# An antibody Fv against a Sorangium Roadblock/LAMTOR2 domain

The site on this Roadblock/LAMTOR2 domain-containing protein from Sorangium poses a mixed chemical problem. Its helices present leucines and alanines right beside acidic side chains, and the neighbouring loops expose polar backbone. An antibody has to cover the greasy surface while leaving the polar groups with partners or access to water.

Target sequence: MKPQQAPTDVPRDAVGRCLEEAAQGSGVRAVALAGEQGTLLGGAGGEEDLALLAALGAGCADRIAGYAELDELVDVVSGGDDFYATRLTVCDRTFYLASIGARIPRQHKVAAELGKILAPVLSA

Starting Fv: VH: QVQLVQSGAEVKKPGASVKVSCKASGYTYKFQFINWMRQAPGQGLEWMGWIFLAFGYTYYADKFQGRVTFTLDTSISTAYMELSRLRSDDTAVYYCARRSDDPDVPNAFGIWGQGTLVTVSS VL: DVVMTQSPLSLPVTLGQPASISCRSSQSLLNKYGNNNLHWYLQKPGQSPQLLIYEASNRFSGVPDRFSGSGSGTDFTLKISRVEAEDVGVYYCMQNLYGRATFGQGTKLEIK

Backbone model:
């Protein structure tokens, strides 16, 4: 079996808490961190499908993809609210950050905090 | 260049199920959709739905909801379509398709499998 | 559901003459980016469909320039300026504006 890029032992709860703290007071309703292949590494938000949000973040980060199927899935996961996706570099690797409602503020600080969380599992 | 290679022809009895494979030769995976179509003898093309390769999320056309299942085996770069409770009017050539690798052509199906004939007869 | 209607369904053509195929949708196919999500395919005898025209008017790689597409919104046309023997087959228009594809009935082009 060919594994996805993200390690299976990612500390999802720690990633989720990091993102939840970053989202406080910002208008973000849901947020997810995705690995390079779209795998959910952690997220926050009560009613959204975070696994789908992560995959869409990876597929839509530059909005170059243009797939009609992706646009429909974005509408489903966002409920018509604003959707944001951006590429992050953490420990010299590519990740994707997706959110609904608002963009995550201070993303350089978020990337640094994620680096502390992810470094032990990425160095393997 | 990606090619989609499908499994061989099948003969089934009414009430059975069939599982058609669609293997990507060359680079596969990432943020792609495999769409499934069928074509009854002498008839037009009919869309059945798609599967999102990055995560396995699926969408089924209403006509096939409850009878069709799309799955993935990412270890061998293969998508599957399974159709259950077969009837004689499910006799058709089944195709998988996806977009080409050209980023300027995101929505048209530029790459098609060779087709799989499924014959349903008593 | 978006319904796609092609005409004619049968199109006998003399070699070297032009051919024209109409496709009409039950609703506009313009997406939010200003592109018509309407595509044309040719299925030659015994073969899988192959893409000819994407987004109403753009020729796919390797498609001869005698093929052209036009139209916007709900009414679309595929034209062949000079039909050749290799153009025989069934032509389909397809929309997938919402990621839910539907095809026209097909137009069978034959040399008479």
């Amino acid at each position: 079996m060919k594994p996805q890029q993200a390690p299976t032992d990612v500390p999802r709860d720690a990633v989720g808490r990091c993102l939840e703290e970053a989202a406080q007071g910002s208008g973000v309703r849901a947020v997810a961190l995705a690995g390079e292949q779209g795998t959910l590494l952690g997220g926050a938000g009560g009613e959204e499908d975070l696994a789908l949000l992560a995959a869409l973040g990876a597929g839509c980060a530059d909005r170059i993809a243009g797939y009609a199927e992706l646009d429909e899935l974005v509408d489903v996961v966002s409920g018509g609210d604003d959707f944001y996706a951006t590429r992050l570099t953490v420990c010299d690797r590519t990740f994707y950050l997706a959110s609904i409602g608002a963009r995550i503020p201070r993303q350089h600080k978020v990337a640094a905090e994620l680096g502390k969380i992810l470094a032990p599992v990425l160095s393997a | 260049q990606v090619q989609l290679v499908q499994s061989g022809a099948e003969v089934k009895k009414p009430g059975a199920s069939v599982k058609v494979s669609c293997k990507a030769s060359g680079y596969t995976y990432k943020f792609q959709f495999i769409n499934w179509m069928r074509q009854a003898p002498g008839q037009g093309l009919e869309w059945m739905g798609w599967i999102f390769l990055a995560f396995g999320y699926t969408y089924y056309a209403d006509k096939f909801q409850g009878r069709v299942t799309f799955t993935l085996d990412t270890s061998i770069s293969t998508a599957y379509m399974e159709l259950s409770r077969l009837r004689s009017d499910d006799t058709a050539v089944y195709y998988c398709a996806r977009r080409s690798d050209d980023p300027d052509v995101p929505n048209a199906f530029g790459i098609w499998g060779q087709g799989t004939l499924v014959t349903v007869s008593s | 559901d978006v319904v796609m209607t092609q005409s004619p369904l049968s199109l006998p053509v003399t070699l070297g003459q032009p051919a024209s195929i109409s496709c009409r949708s039950s609703q506009s196919l313009l997406n939010k980016y200003g592109n018509n999500n309407l595509h044309w395919y040719l299925q030659k005898p015994g073969q899988s469909p192959q893409l000819l025209i994407y987004e109403a008017s753009n020729r796919f790689s390797g498609v001869p320039d005698r093929f052209s597409g036009s139209g916007s919104g709900t009414d679309f046309t595929l034209k062949i300026s000079r039909v050749e023997a290799e153009d025989v087959g069934v032509y389909y228009c397809m929309q997938n504006l919402y990621g839910r594809a539907t095809f026209g009935q097909g137009t069978k082009l034959e040399i008479k």

Nothing here is measured: the structures are computed, and every binding outcome is inferred from them. Numbering is sequential along each chain and follows no antibody scheme.

## The aromatic core and the light-chain rim

As far as predicted binding goes, heavy-chain phenylalanine 33 to tyrosine is strongly detrimental. In CDR-H1, the phenylalanine lies against target Glu69, Leu70 and Leu73, whereas the variant has no reliable bound structure. The only addition is a hydroxyl, which probably finds neither room nor a partner there.

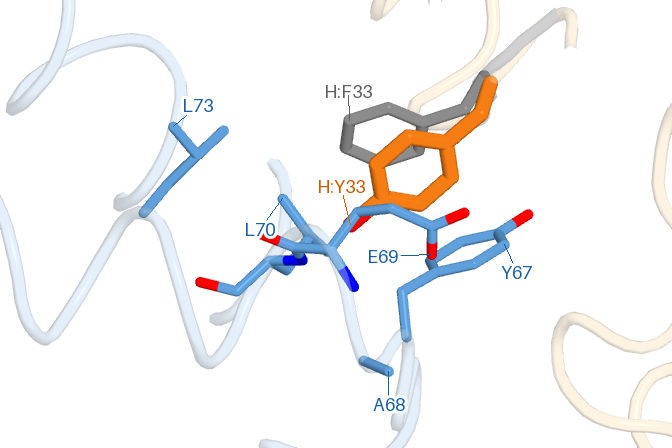
Heavy-chain phenylalanine 33 (gray) to tyrosine (orange) is overlaid on the earlier pose, with target Glu69, Leu70 and Leu73 in blue. In every panel, a dashed line is a polar contact in that particular model; the text follows the consensus of the predictions, so the two can differ.

With heavy-chain tryptophan 50 to lysine and light-chain lysine 32 to arginine, the Fv is predicted to bind far less tightly. The CDR-H2 tryptophan covers target Glu69 and Leu73, while the CDR-L1 lysine only grazes target Asp71. The variant cannot be placed with confidence. Losing the indole looks the larger change, but the two replacements are not separated.

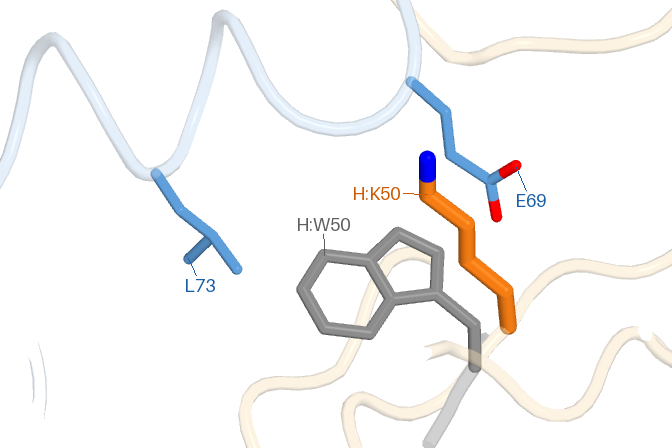
Heavy-chain tryptophan 50 to lysine is shown beside target Glu69 and Leu73.

The light-chain tyrosine 98 to arginine variant is a better predicted binder than the starting design and becomes the running best. Either side chain at this CDR-L3 position merely brushes target Ala68 and Glu72, so direct contacts do not explain the gain, although a positive charge may suit the acidic helix. Elsewhere, heavy-chain Arg99 gains a salt bridge to target Glu69, heavy-chain Tyr57 gains a hydrogen bond to the backbone of target Leu52, and heavy-chain Pro106 leaves target Gly66.

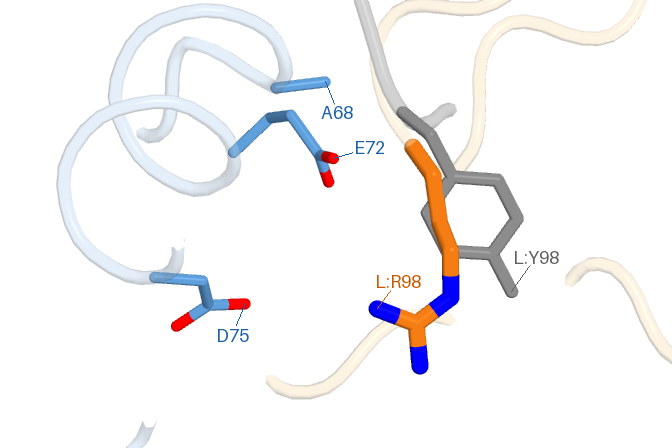
Light-chain tyrosine 98 to arginine is shown with target Ala68, Glu72 and Asp75.

Predicted binding falls steeply with heavy-chain phenylalanine 33 to arginine and light-chain tyrosine 33 to leucine. The first replacement would put a charge against target Leu70 and Leu73. The second removes a ring that rests on target Gly66 and hydrogen-bonds to Asp71. No dependable complex emerges, and either change could be responsible.

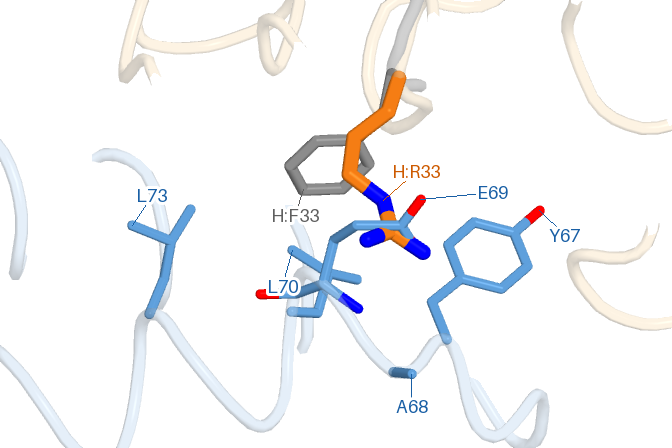
Heavy-chain phenylalanine 33 to arginine is overlaid on the earlier pose near target Glu69, Leu70 and Leu73.

In terms of computed binding, heavy-chain tryptophan 50 to leucine with light-chain glycine 99 to isoleucine is a long step backward. Leucine offers target Glu69 and Leu73 less surface than the indole, and isoleucine may crowd the spot where glycine skims target Ala68 and Glu69. The variant's placement is too uncertain to tell these effects apart.

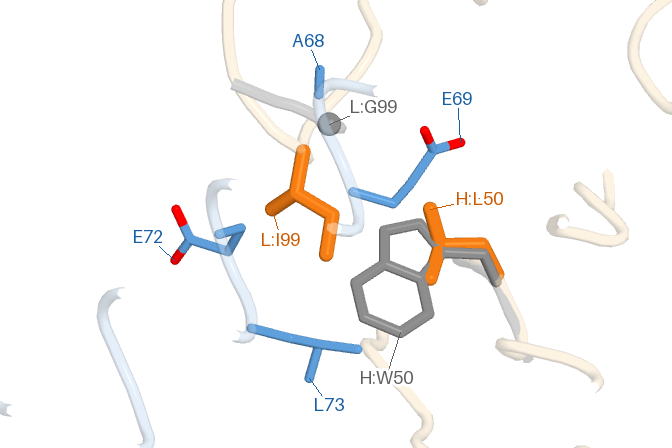
Heavy-chain tryptophan 50 to leucine and light-chain glycine 99 to isoleucine are overlaid on the earlier pose beside target Ala68, Glu69, Glu72 and Leu73.

## The target loop around Gly66

Heavy-chain asparagine 107 to leucine is severely detrimental to predicted binding. This CDR-H3 asparagine hydrogen-bonds to the backbone of target Gly66 and Ala68. Leucine has a similar shape but cannot satisfy those peptide groups, which plausibly explains why no convincing bound structure remains.

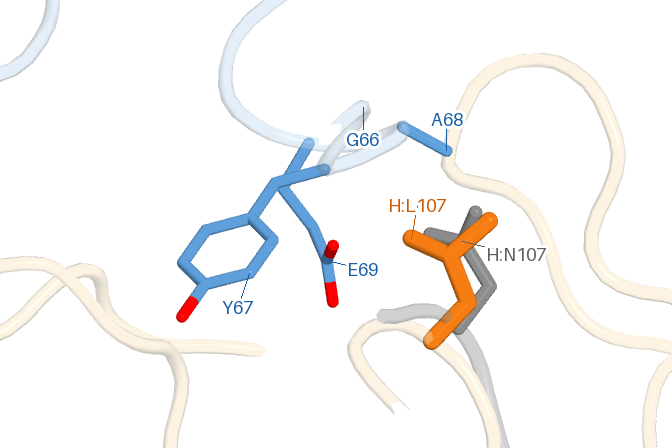
Heavy-chain asparagine 107 to leucine is overlaid on the earlier pose beside target Gly66, Tyr67 and Ala68.

With heavy-chain asparagine 107 to threonine, the Fv is expected to bind less tightly. Threonine hardly reaches target Gly66 and Ala68, and the pose shifts. New contacts appear, including a hydrogen bond from heavy-chain Tyr57 to target Asp49, but heavy-chain Lys30, Phe31 and Phe52 lose their packing against target Gln37, Ala58 and Leu70, respectively. Together with the leucine result, this suggests that the position needs both the polarity and the reach of the amide.

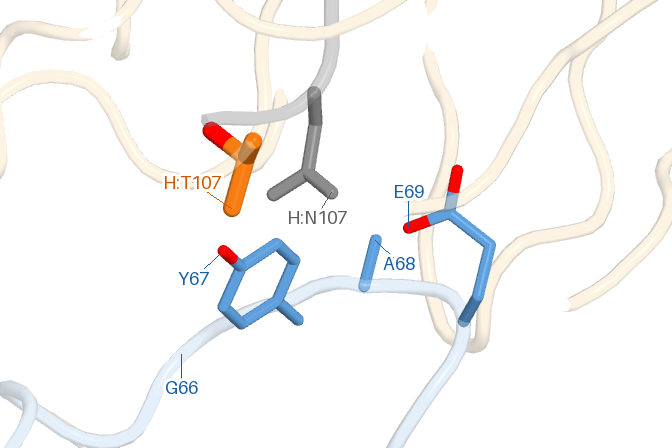
Heavy-chain asparagine 107 to threonine is shown with target Gly66, Tyr67 and Ala68.

The heavy-chain arginine 99 to valine variant is modelled as about as good a binder as the running best, and is not kept. In CDR-H3, valine still lies against target Tyr67 but gives up the salt bridge to Glu69. Contacts elsewhere are both lost and gained, and new packing, such as heavy-chain Tyr57 against target Leu73, may compensate.

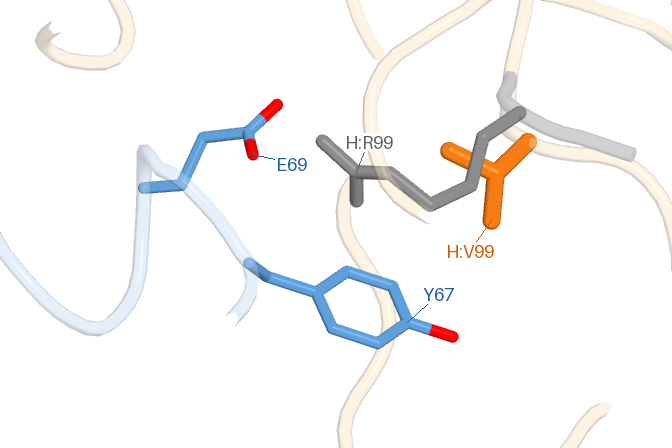
Heavy-chain arginine 99 to valine is shown beside target Tyr67 and Glu69.

Computed binding drops sharply with light-chain tyrosine 33 to arginine. The tyrosine covers target Gly66 and hydrogen-bonds to Asp71, and without it the complex is poorly defined. Arginine could in principle pair with the aspartate, so the flat ring and the placement of its hydroxyl seem to matter more than complementary charge.

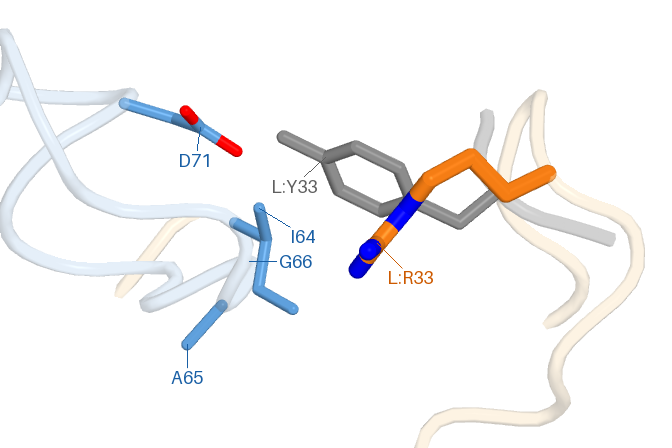
Light-chain tyrosine 33 to arginine is overlaid on the earlier pose near target Ala65, Gly66 and Asp71.

## The leucine patch and its borders

In terms of predicted binding, heavy-chain phenylalanine 52 to tryptophan is an improvement, and it joins the running best. The CDR-H2 phenylalanine touches target Leu70 and Leu73. Tryptophan keeps those contacts and extends to target Ala55 and Leu56, probably burying more nonpolar surface across both helices. Light-chain Arg98 also gains a salt bridge to target Glu72.

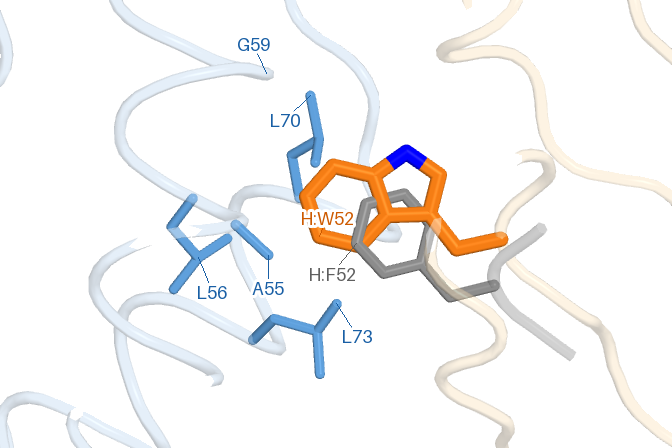
Heavy-chain phenylalanine 52 to tryptophan is shown among target Ala55, Leu56, Leu70 and Leu73.

With heavy-chain lysine 30 to histidine, the Fv is predicted to bind about as tightly, and the running best is unchanged. The CDR-H1 lysine both lies against target Gln37 and hydrogen-bonds to it. Histidine keeps only the hydrogen bonding, which appears to be enough here.

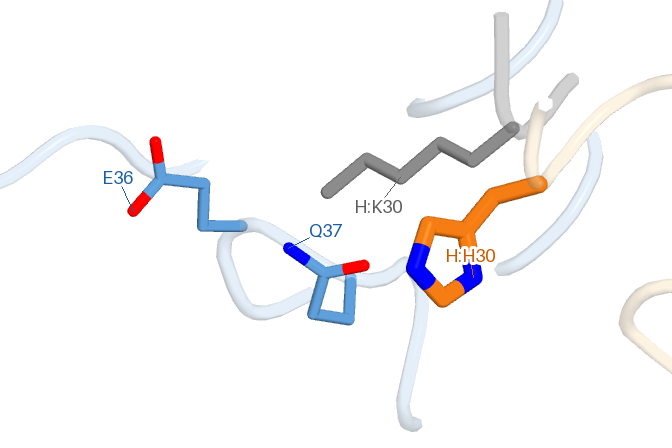
Heavy-chain lysine 30 to histidine is shown beside target Glu36 and Gln37.

The heavy-chain arginine 99 to valine variant, now made with heavy-chain Trp52 present, again roughly matches the running best in predicted binding and is not kept. This time valine makes no persistent target contact, giving up both Tyr67 and Glu69, and heavy-chain Phe33 also leaves target Tyr67. The contacts do not explain this tolerance. Perhaps the salt bridge only just repays the cost of desolvating its charges.

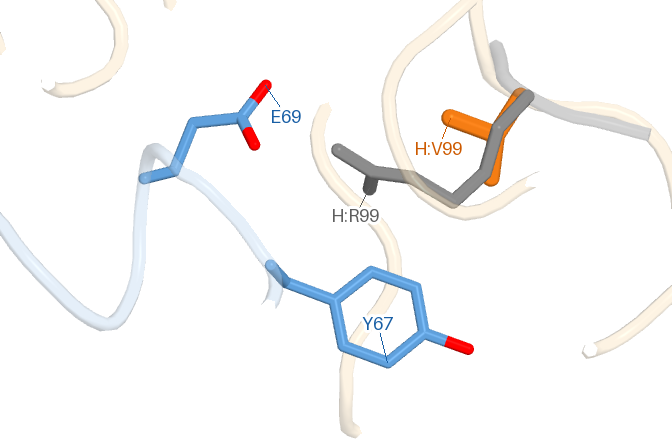
Heavy-chain arginine 99 to valine is shown with target Tyr67 and Glu69.

Predicted binding goes far down with heavy-chain tryptophan 52 to arginine and light-chain arginine 98 to tyrosine. The first replacement would bring a charge among target Leu56, Leu70 and Leu73. The second undoes an earlier gain and removes the salt bridge to target Glu72. No trustworthy pose remains, and both may contribute.

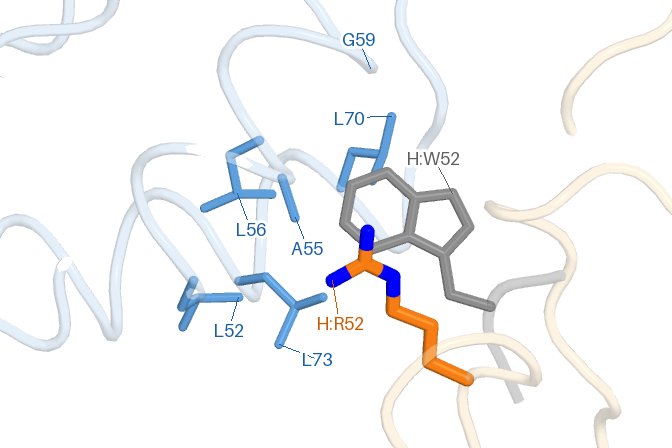
Heavy-chain tryptophan 52 to arginine is shown among target Ala55, Leu56, Leu70 and Leu73.

For modelled binding, heavy-chain tryptophan 50 to asparagine is a step backward from the running best. Where the indole covers target Glu69 and Leu73, asparagine only grazes Glu69. Heavy-chain Asn35 also loses its hydrogen bond to that glutamate, and heavy-chain Lys30 and Phe33 lose packing against target Gln37 and Tyr67, respectively. This variant isolates the tryptophan and suggests that its bulk also steadies other contacts.

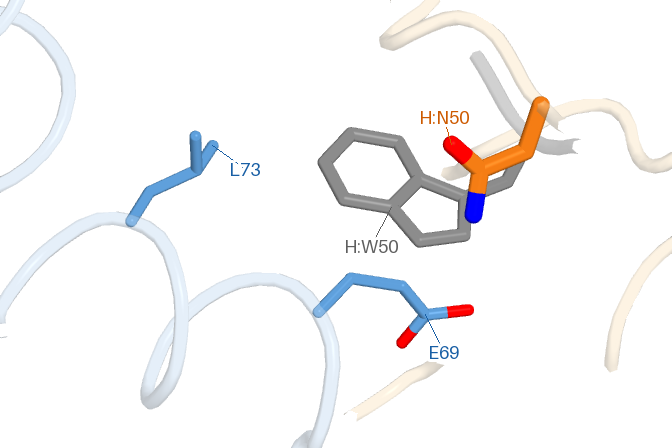
Heavy-chain tryptophan 50 to asparagine is shown beside target Glu69 and Leu73.

As far as predicted binding goes, heavy-chain lysine 30 to histidine with heavy-chain phenylalanine 55 to isoleucine is beneficial, and both are kept. Histidine now rests on target Gln37 and hydrogen-bonds to its backbone as well as its side chain. In CDR-H2, isoleucine keeps the phenylalanine's contact with target Ala55 but trades Gln37 and Gly38 for Leu52. Heavy-chain Phe31 gains packing against target Gln37, while heavy-chain Tyr57 gains target Leu73 and loses its hydrogen bond to the Leu52 backbone. Since histidine alone is neutral, the gain presumably comes from isoleucine or from the pairing, perhaps because the smaller side chain frees room around target Gln37.

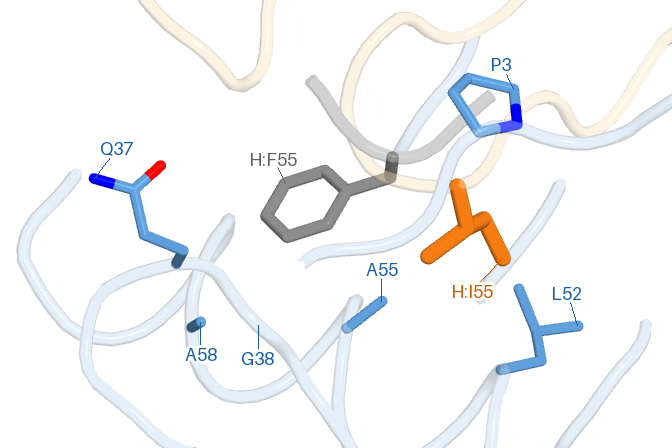
Heavy-chain phenylalanine 55 to isoleucine is shown with target Gln37, Gly38, Leu52 and Ala55.

## The whole interface

The overall best design carries light-chain Arg98 and heavy-chain His30, Trp52 and Ile55, and is predicted to bind far better than the start.

Final Fv: VH: QVQLVQSGAEVKKPGASVKVSCKASGYTYHFQFINWMRQAPGQGLEWMGWIWLAIGYTYYADKFQGRVTFTLDTSISTAYMELSRLRSDDTAVYYCARRSDDPDVPNAFGIWGQGTLVTVSS VL: DVVMTQSPLSLPVTLGQPASISCRSSQSLLNKYGNNNLHWYLQKPGQSPQLLIYEASNRFSGVPDRFSGSGSGTDFTLKISRVEAEDVGVYYCMQNLRGRATFGQGTKLEIK

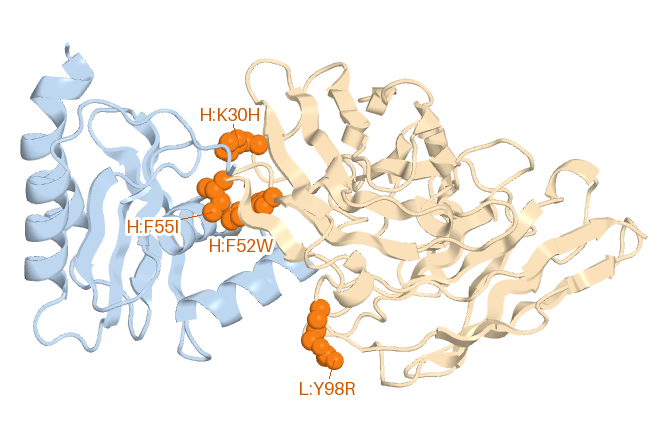
The final complex has the target in pale blue, the Fv in pale orange and the side chains that differ from the start as orange spheres.

The predictions favor an aromatic core over target Leu70 and Leu73, with phenylalanine at heavy-chain 33 and tryptophans at heavy-chain 50 and 52. Around it they favor well-placed polar groups: heavy-chain Asn107 for the backbone of target Gly66 and Ala68, and light-chain Tyr33 for target Asp71. At the edges, they prefer arginine at light-chain 98 near the acidic helix, and heavy-chain His30 together with Ile55 beside target Gln37 and Leu52. Heavy-chain 99 accepts valine as readily as arginine. They argue against adding a hydroxyl or charge to the core, shrinking heavy-chain Trp50, or giving up the amide and phenol that meet the target's Gly66 loop.